Designing a minibinder against a Chloroflexota lysine--tRNA ligase

The chemical problem at this site is that greasy and charged groups sit side by side. The target's helices and loops present aromatic rings and prolines among arginines and acidic residues, so a binder has to cover nonpolar surface without leaving buried charges unpartnered. The target is lysine--tRNA ligase from a Chloroflexota bacterium, possibly just one domain of it.

Target sequence: MPAEAADLHADQRRFLARLADRVRSAAGAPDSGDDWQSLIFDIARAEDVPPRRAFEAIYLAFLGRPNGPRAGWLLASLDRGFVRERAWEASGWTAAGPPERLPVGG

Starting binder, 84 residues: SEEDREKLEKILDKAEKIAEALYKRKDPESKKLANRFASFLQEYSDGEGASEESLEKAKAEERELLEEFRKVVKDDPEALALLN

Modelled complex:
């Protein structure tokens, strides 16, 4: 997990987990930057996360800084599998690492 | 300055609410404008070095966006109320 992911708050990690969930495969992701922006708004609204905090979450997870280009266009420029895997990894829910399925049990 | 940062933050708060309201409308015109507001938010979200110059640029851009917002939601009193 990149060090900058430690700056993510719980609501931002929740947003990123939902982003990863909505992007389950390369074929399932939006095509255009505008469609990605719409997805960001959908998730932010559903998770009760202000849009600017959702944008910051994306920038921290993918660029390692709190700012960046238009978030939807950034995601549109990336491989969709990478977007899913990185968002899931950054969402970490905890410092335990990327949750791929159910957490490990005893 | 701190005063410029506070003024910019108020502008961004308003733009954020407008973008959310535009996005809730399903028509393509509203979505396009919501994305323009989102771009505005992204451009100024890290206003760490807010200045008189950046504030004036934000005000000019906000003015154009609000004019377009008024046209897009001219028949929507609830949305128009966000201009206040």
């Amino acid at each position: 997990m990149p060090a900058e992911a430690a700056d993510l708050h719980a609501d931002q990690r929740r947003f990123l987990a939902r982003l990863a969930d909505r992007v389950r495969s390369a074929a399932g992701a939006p095509d255009s930057g505008d469609d990605w922006q719409s997805l960001i708004f959908d998730i932010a609204r559903a998770e009760d996360v202000p849009p600017r905090r959702a944008f910051e979450a994306i920038y921290l997870a993918f660029l390692g800084r709190p700012n960046g280009p238009r978030a939807g266009w950034l995601l549109a420029s990336l491989d969709r599998g990478f977007v899913r895997e990185r968002a899931w990894e950054a969402s970490g829910w905890t410092a335990a690492g990327p949750p791929e399925r159910l957490p490990v049990g005893g | 300055s701190e005063e410029d940062r506070e003024k910019l933050e108020k502008i961004l708060d308003k733009a954020e609410k407008i973008a959310e309201a535009l996005y809730k409308r399903k028509d393509p015109e509203s979505k396009k404008l919501a994305n323009r507001f989102a771009s505005f938010l992204q451009e100024y979200s890290d206003g760490e070095g807010a200045s008189e110059e950046s504030l004036e640029k934000a005000k000019a851009e906000e003015r154009e966006l609000l004019e377009e917002f008024r046209k897009v939601v001219k028949d929507d009193p609830e949305a128009l109320a966000l201009l206040n």

Nothing here is measured: the structures and the effects on binding are computed predictions, best read as plausible guesses.

The binder starts out touching the target through two helices. Helix 1 runs past target D42, R45, P51 and R52, while helix 2 reaches target D34, F55, Y59 and R70, and both meet target F41. Each mutant is made from the best design so far and compared with it.

1. E9F replaces a glutamate on binder helix 1 that forms a salt bridge with target R52. Predicted affinity is lower, and the model cannot place the mutant with confidence. A bulky ring may be awkward at this spot, but without a reliable structure the cause stays open. The starting design is kept.

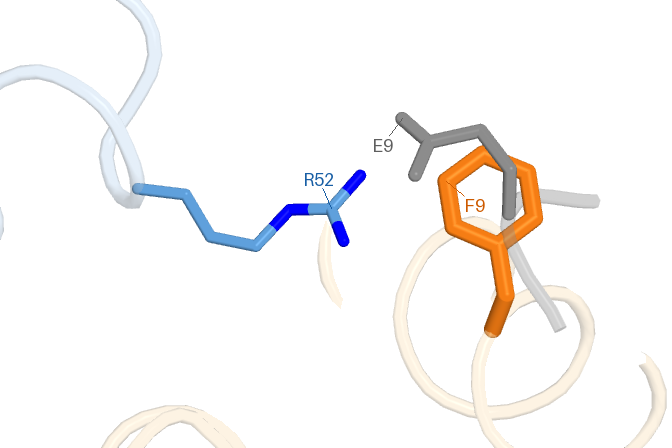
Binder E9F near target R52, with the old side chain in gray, the new one in orange and target residues in blue, as in all close-ups. Each close-up shows one of several predicted models, with close polar atoms joined by dashes; the text goes by what most predictions agree on, which may be fewer bonds.

2. E20R+Q42L changes both binder helices. E20 rests against target P51, while Q42 lies on target F55 and R70 and hydrogen bonds to Y59 and the backbone of A71. By the model, this mutant is much less likely to bind, and no dependable pose emerges. Leucine cannot make those hydrogen bonds, and arginine adds positive charge near target R45, so either could be responsible.

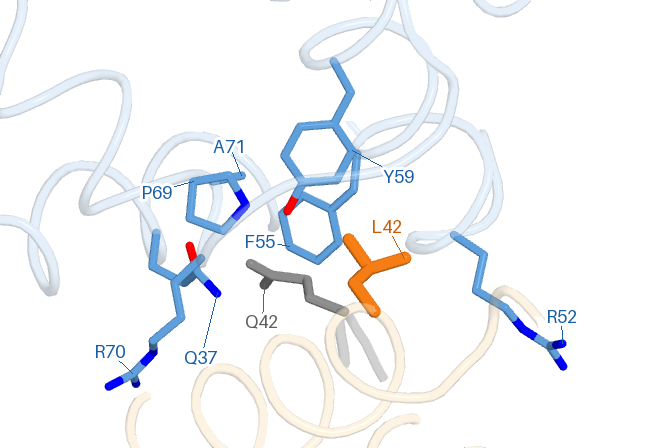
Binder Q42L with target F55, Y59, R70, A71 and their neighbors.

3. L12E+A34V alters two binder residues at the fringe of the contact: L12 on helix 1 grazes target R52, and A34 on helix 2 grazes target F41. Predicted binding is reduced, and the binder's placement becomes uncertain. Such light contacts do not explain the result, though either substitution might disturb the binder's own helices.

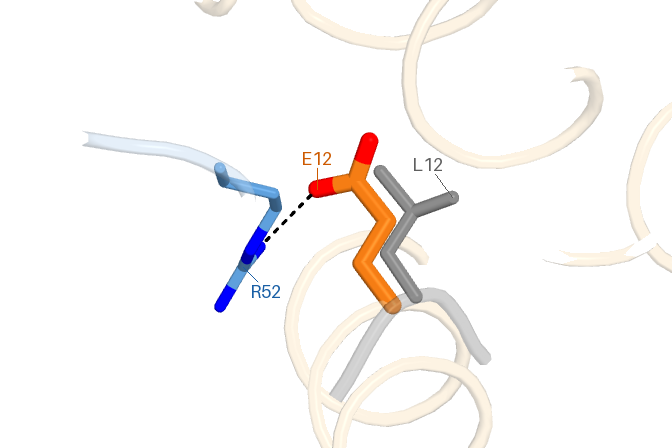
Binder L12E beside target R52.

4. E20M+Y23W sits on binder helix 1. E20 leans on target P51, and Y23 covers target S38, F41 and D42, hydrogen bonding to D42 and the S38 backbone. The modelled interface improves. M20 reaches target A44 and R45 as well as P51, while W23 keeps the packing and the D42 bond but gives up the backbone bond. Binder S39 also loses its hydrogen bond to target R70. Extra nonpolar coverage probably outweighs these losses, though the credit cannot be divided. Both substitutions are carried forward.

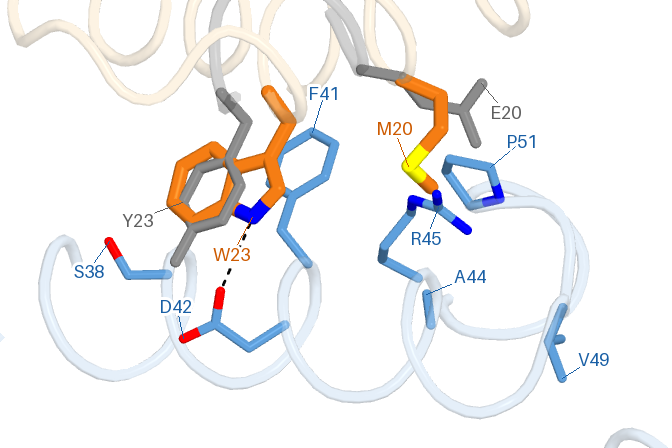
Binder E20M+Y23W with target S38, F41, D42, A44, R45 and P51.

5. N35F is on binder helix 2, where the asparagine now only brushes target Q37 and F41. The result is a large predicted gain. F35 lies against target D34, Q37, S38 and F41. Binder M20 and A34 also settle onto target F41, although M20 leaves A44. The ring seems to fill an underused space and help enclose the target's phenylalanine. This becomes the best design so far.

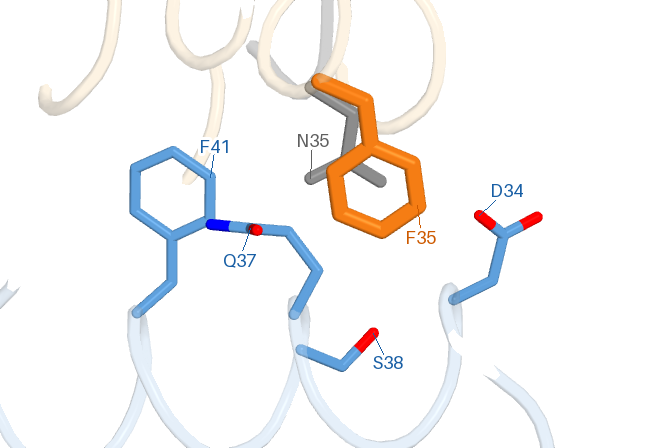
Binder N35F with target D34, Q37, S38 and F41.

6. E16Y+Q42E involves two well-connected binder residues. E16, on helix 1, contacts target P50, P51 and R52, with both a salt bridge to R52 and a hydrogen bond to its backbone. Q42 still meets target F55, Y59, R70 and A71. Predicted affinity is far lower, with no trustworthy pose. Losing the carboxylate that holds target R52 is a plausible cause, but this pair alone cannot establish it.

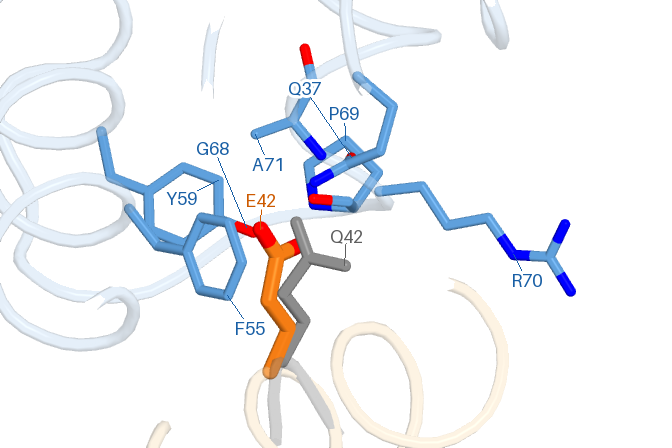
Binder Q42E, overlaid on the earlier design's pose, with target F55, Y59, R70 and A71.

7. E9D shortens the binder glutamate that pairs with target R52 while keeping its charge. Predicted binding is essentially unchanged. D9 makes no lasting contact with the target, which suggests that this outer salt bridge contributes little. The best design so far keeps E9.

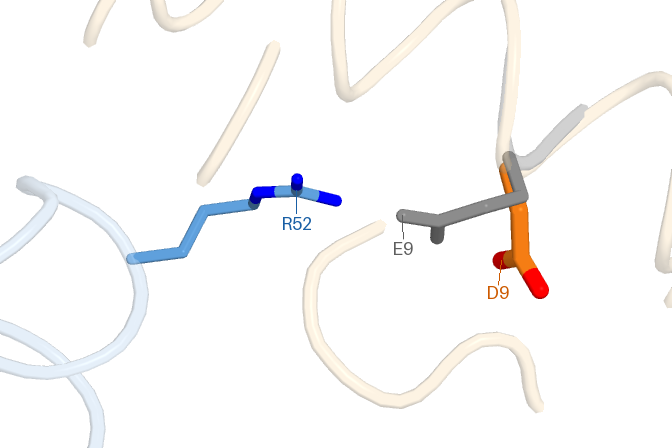
Binder E9D and target R52.

8. S45M replaces a small polar residue on binder helix 2 that touches N67 in a target loop. Predicted affinity is higher. M45 extends to target R52, F55, E56 and Y59, and its flexible, nonpolar chain probably suits a patch made of aromatic rings and the carbon stems of charged residues. The gain comes even though binder Q42 loses its bond to target Y59 and binder K26 ends up near the like-charged target R45. M45 is carried forward.

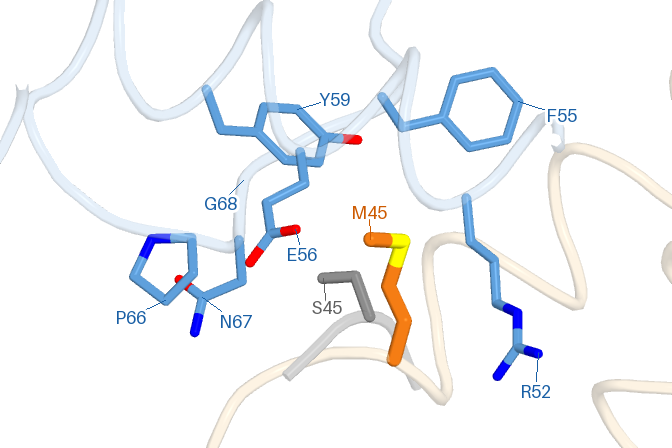
Binder S45M with target R52, F55, E56, Y59 and N67.

9. E16K+Q42N reverses the charge of the binder residue paired with target R52, and shortens the one that lies on target F55 and R70 and bonds to the A71 backbone. The predicted loss is large, and the model finds no convincing placement. Lysine would be expected to repel R52, and asparagine may fall short of A71, but the two effects cannot be separated.

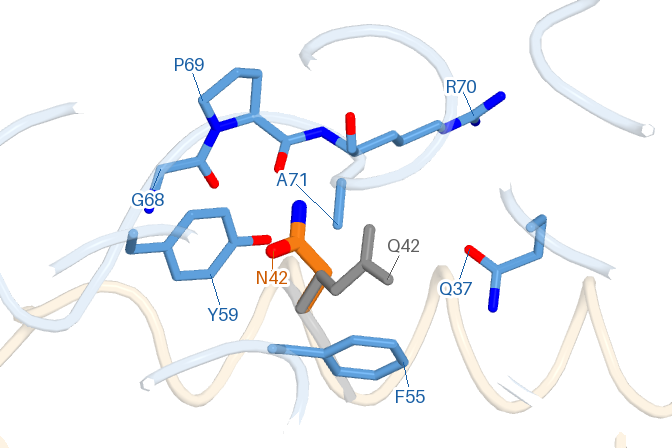
Binder Q42N, overlaid on the earlier design's pose, with target F55, R70, A71 and nearby residues.

10. F35W enlarges the binder ring that sits against target D34, Q37, S38 and F41. The modelled interface deteriorates sharply. W35 retains D34 and F41 but loses Q37 and S38. Elsewhere, binder L12 comes off target R52, while binder Q42 regains its bond to target Y59. The larger ring probably cannot seat itself as phenylalanine does, so more nonpolar surface is not automatically useful.

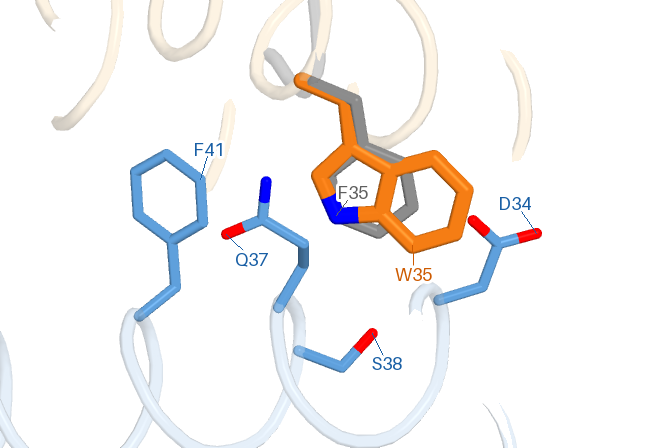
Binder F35W against target D34, Q37, S38 and F41.

11. E9R+A34R puts arginines in place of binder E9, which pairs with target R52, and binder A34, which now sits on target F41. Predicted binding is greatly reduced. R9 hardly reaches R52, and R34 finds no stable partner. Binder D13 picks up a salt bridge to target R52, but binder M20 slips off target F41 and R45, and binder E16 off target P50. Added positive charge facing an arginine-rich site could be to blame, as could crowding beside F41.

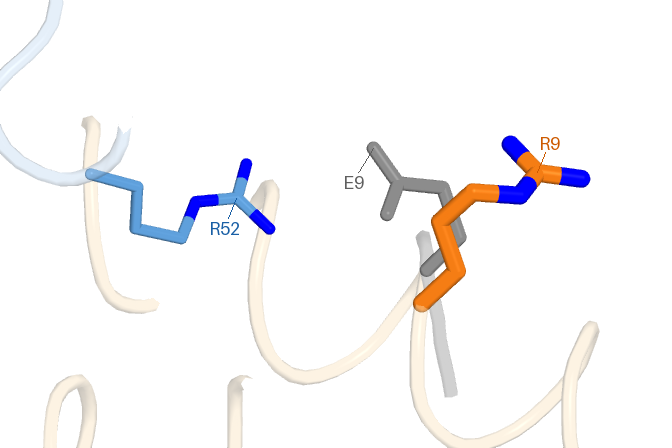
Binder E9R near target R52.

12. E16V changes only the binder glutamate that lies along target P50 and P51 and holds R52 by both side chain and backbone. This mutant is far less likely to bind, by the model, and has no reliable pose. Valine can make neither polar interaction and is a poorer helix former. As a single substitution, it shows that changing position 16 is enough to undo the modelled complex.

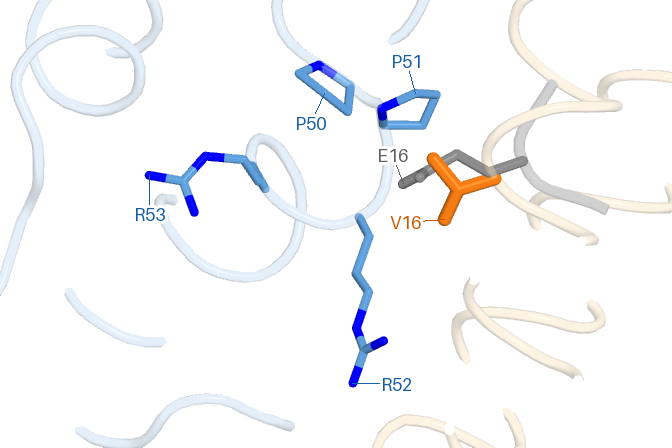
Binder E16V with target P50, P51, R52 and R53.

13. F35E puts an acid in place of the binder ring covering target D34, Q37, S38 and F41. Predicted affinity is much lower. E35 only skims Q37, S38 and F41. Binder M20 and A34 both leave target F41, and binder L12 leaves target R52. The nonpolar cluster appears to loosen without the ring, and a carboxylate near target D34 is probably unwelcome too.

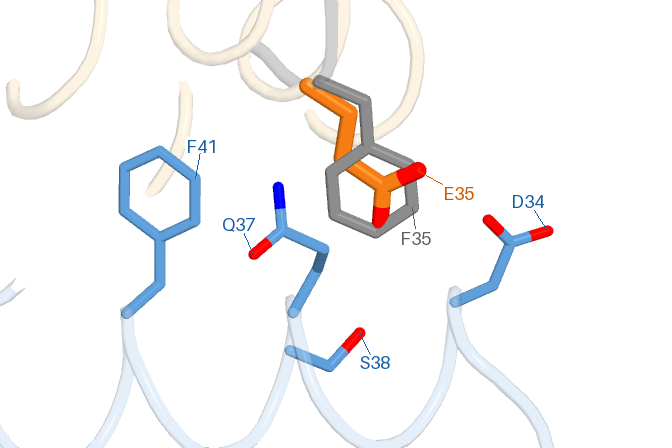
Binder F35E with target D34, Q37, S38 and F41.

14. E9L removes the charge from the binder's outer salt bridge to target R52. Predicted binding stays about the same. L9 makes only glancing contact with R52, and binder D13 takes over the salt bridge. With a neighboring acid available, E9 looks dispensable, so the lost charge is an unlikely explanation for the E9F result. The substitution is not kept.

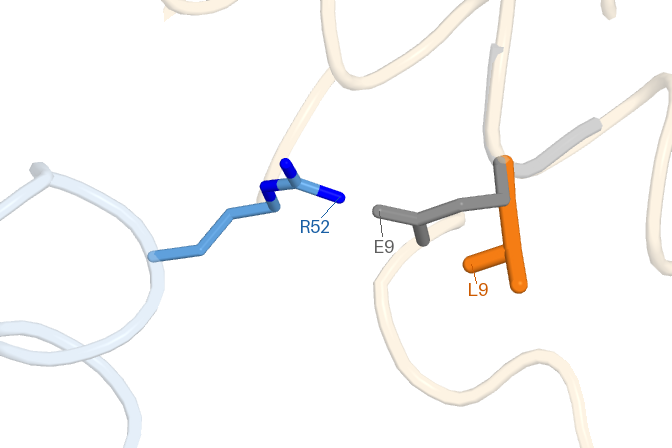
Binder E9L beside target R52.

15. F35Y+M45E makes two positions on binder helix 2 more polar. F35 lies on target D34, Q37, S38 and F41, and M45 on target R52, F55, E56 and Y59. A large predicted loss follows. Y35 keeps most of its packing and hydrogen bonds to target S38, although binder A34 loses target F41. E45 abandons the methionine's patch and merely grazes target N67, perhaps repelled by target E56. That vacated patch is the more obvious suspect, but the tyrosine is not cleared.

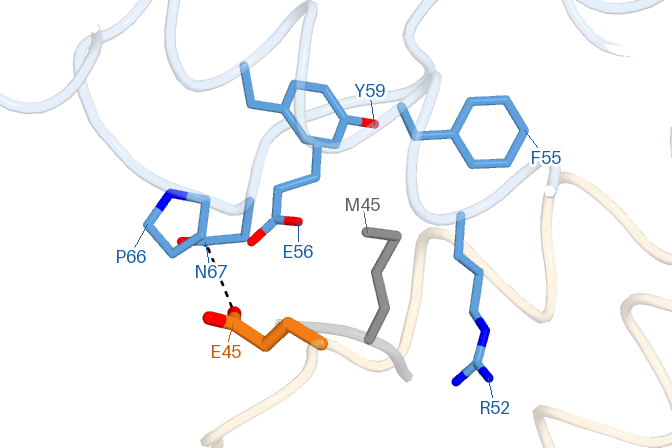
Binder M45E with target R52, F55, E56, Y59 and N67.

16. S39Y replaces a serine on binder helix 2 that, in the best design so far, again hydrogen bonds to target R70. The modelled interface is neither clearly better nor clearly worse. Y39 rests against R70 and hydrogen bonds to target D34, and binder A38 gains contact with target Q37. This looks like an even trade of interactions, and S39 stays.

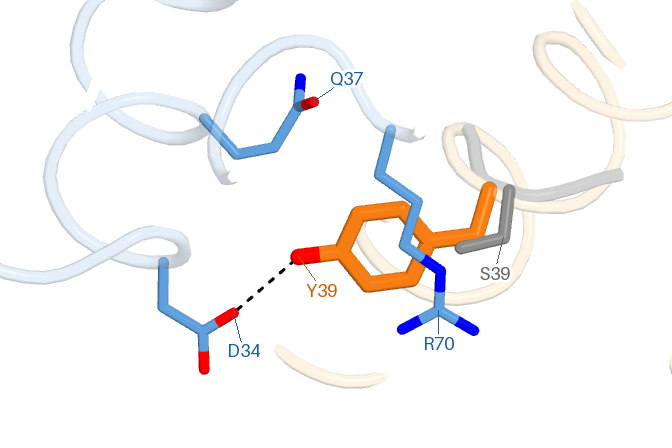
Binder S39Y with target D34, Q37 and R70.

17. L12N+E16D changes two residues on binder helix 1 that contact target R52. L12 leans on it, and E16 holds its side chain and backbone while also touching target P50 and P51. Predicted binding is strongly reduced. The binder shifts: D16 keeps the salt bridge but loses the backbone bond and both prolines, N12 scarcely meets R52, and binder A19 and M20 come off target F41. Negative charge alone may be insufficient without glutamate's reach, although L12N could share the blame.

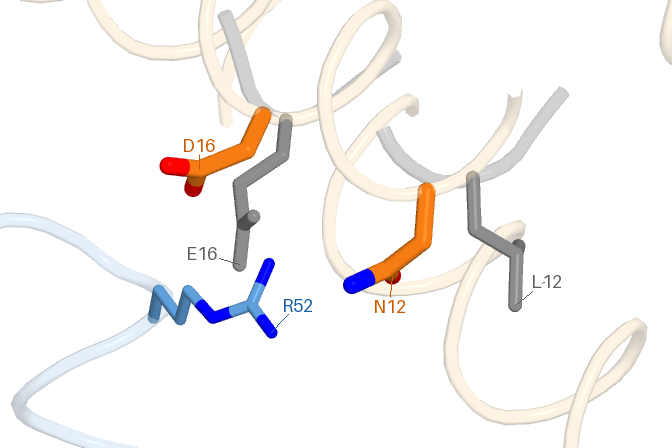
Binder L12N+E16D near target R52, with the old binder overlaid on the new pose.

18. Q42E exchanges an amide for an acid of the same length on the binder, at the position that lies on target F55 and R70 and bonds to the A71 backbone. There is no clear predicted gain or loss. E42 keeps all those contacts, though binder A34 loses target F41. This points to E16Y as the main trouble in mutant 6, with the caveat that M45 was absent then. Q42 is retained.

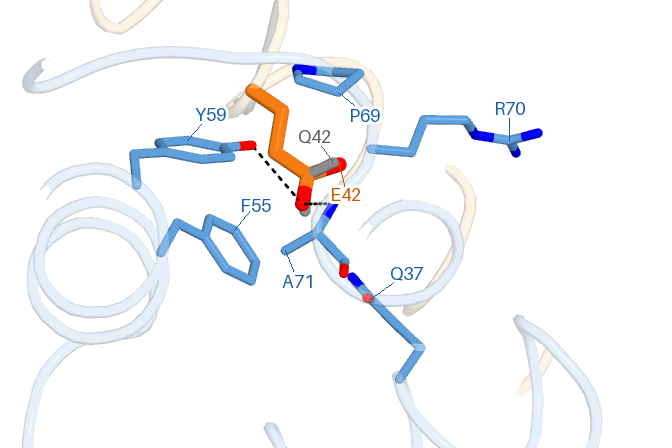
Binder Q42E with target F55, R70, A71 and surrounding residues.

19. E16Y+A34S replaces the binder glutamate at target P50, P51 and R52, together with the binder alanine on target F41. The model rates this mutant much less likely to bind and cannot settle on a pose. Serine may contribute, but the result fits the other substitutions at position 16, all of which accompany a large predicted loss.

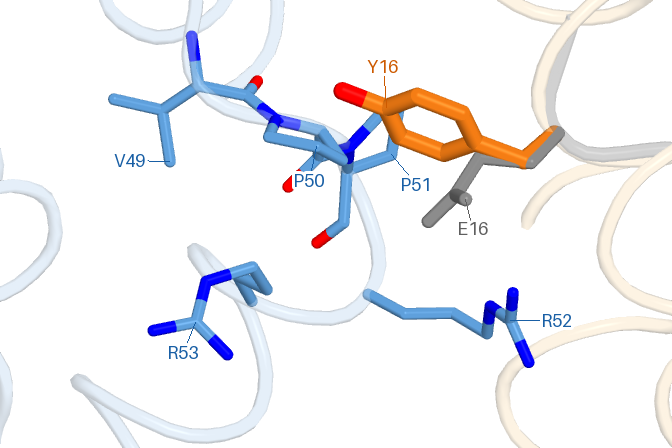
Binder E16Y, overlaid on the earlier design's pose, with target V49, P50, P51, R52 and R53.

The best design overall is mutant 8, which carries E20M+Y23W+N35F+S45M. Its predicted affinity is far higher than that of the starting binder, and its interface is modelled with confidence.

Final sequence: SEEDREKLEKILDKAEKIAMALWKRKDPESKKLAFRFASFLQEYMDGEGASEESLEKAKAEERELLEEFRKVVKDDPEALALLN

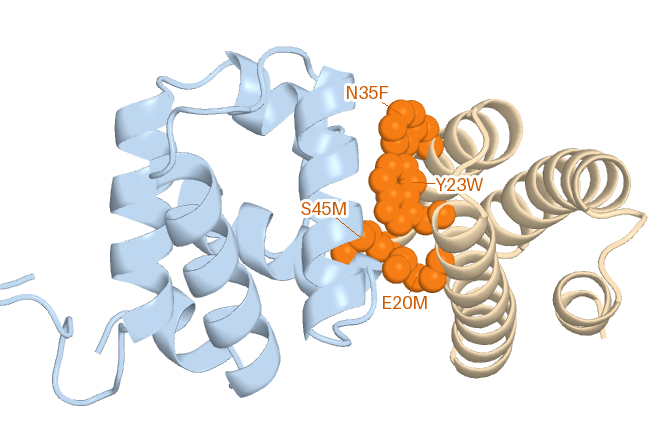
The whole final complex, with the target in pale blue, the binder in pale orange and the side chains that differ from the start as orange spheres.

So what does this target want? The predictions favor a nonpolar enclosure around target F41, built from binder A19, M20, W23, A34, F35 and A38. Phenylalanine is the best residue tried at binder position 35, where both tryptophan and glutamate bring large predicted losses. M20 and W23 are supported only as a pair. A second patch, around target F55 and Y59, favors a long nonpolar side chain such as methionine at binder position 45, alongside binder L41.

Among the polar contacts, the predictions favor glutamate at binder position 16, which can reach both the side chain and the backbone of target R52. Binder position 42 accepts glutamine or glutamate, either of which bonds to the target A71 backbone. There is more freedom at binder position 39, which takes serine or tyrosine, and at position 9, which takes glutamate, aspartate or leucine but not phenylalanine.

By these predictions, the main things to avoid are replacing binder E16 and changing the ring at position 35. Mutants that add positive charge facing the target's arginines, put an acid at binder position 45, or replace binder L12 or A34 also fare poorly, although that evidence comes entirely from paired substitutions.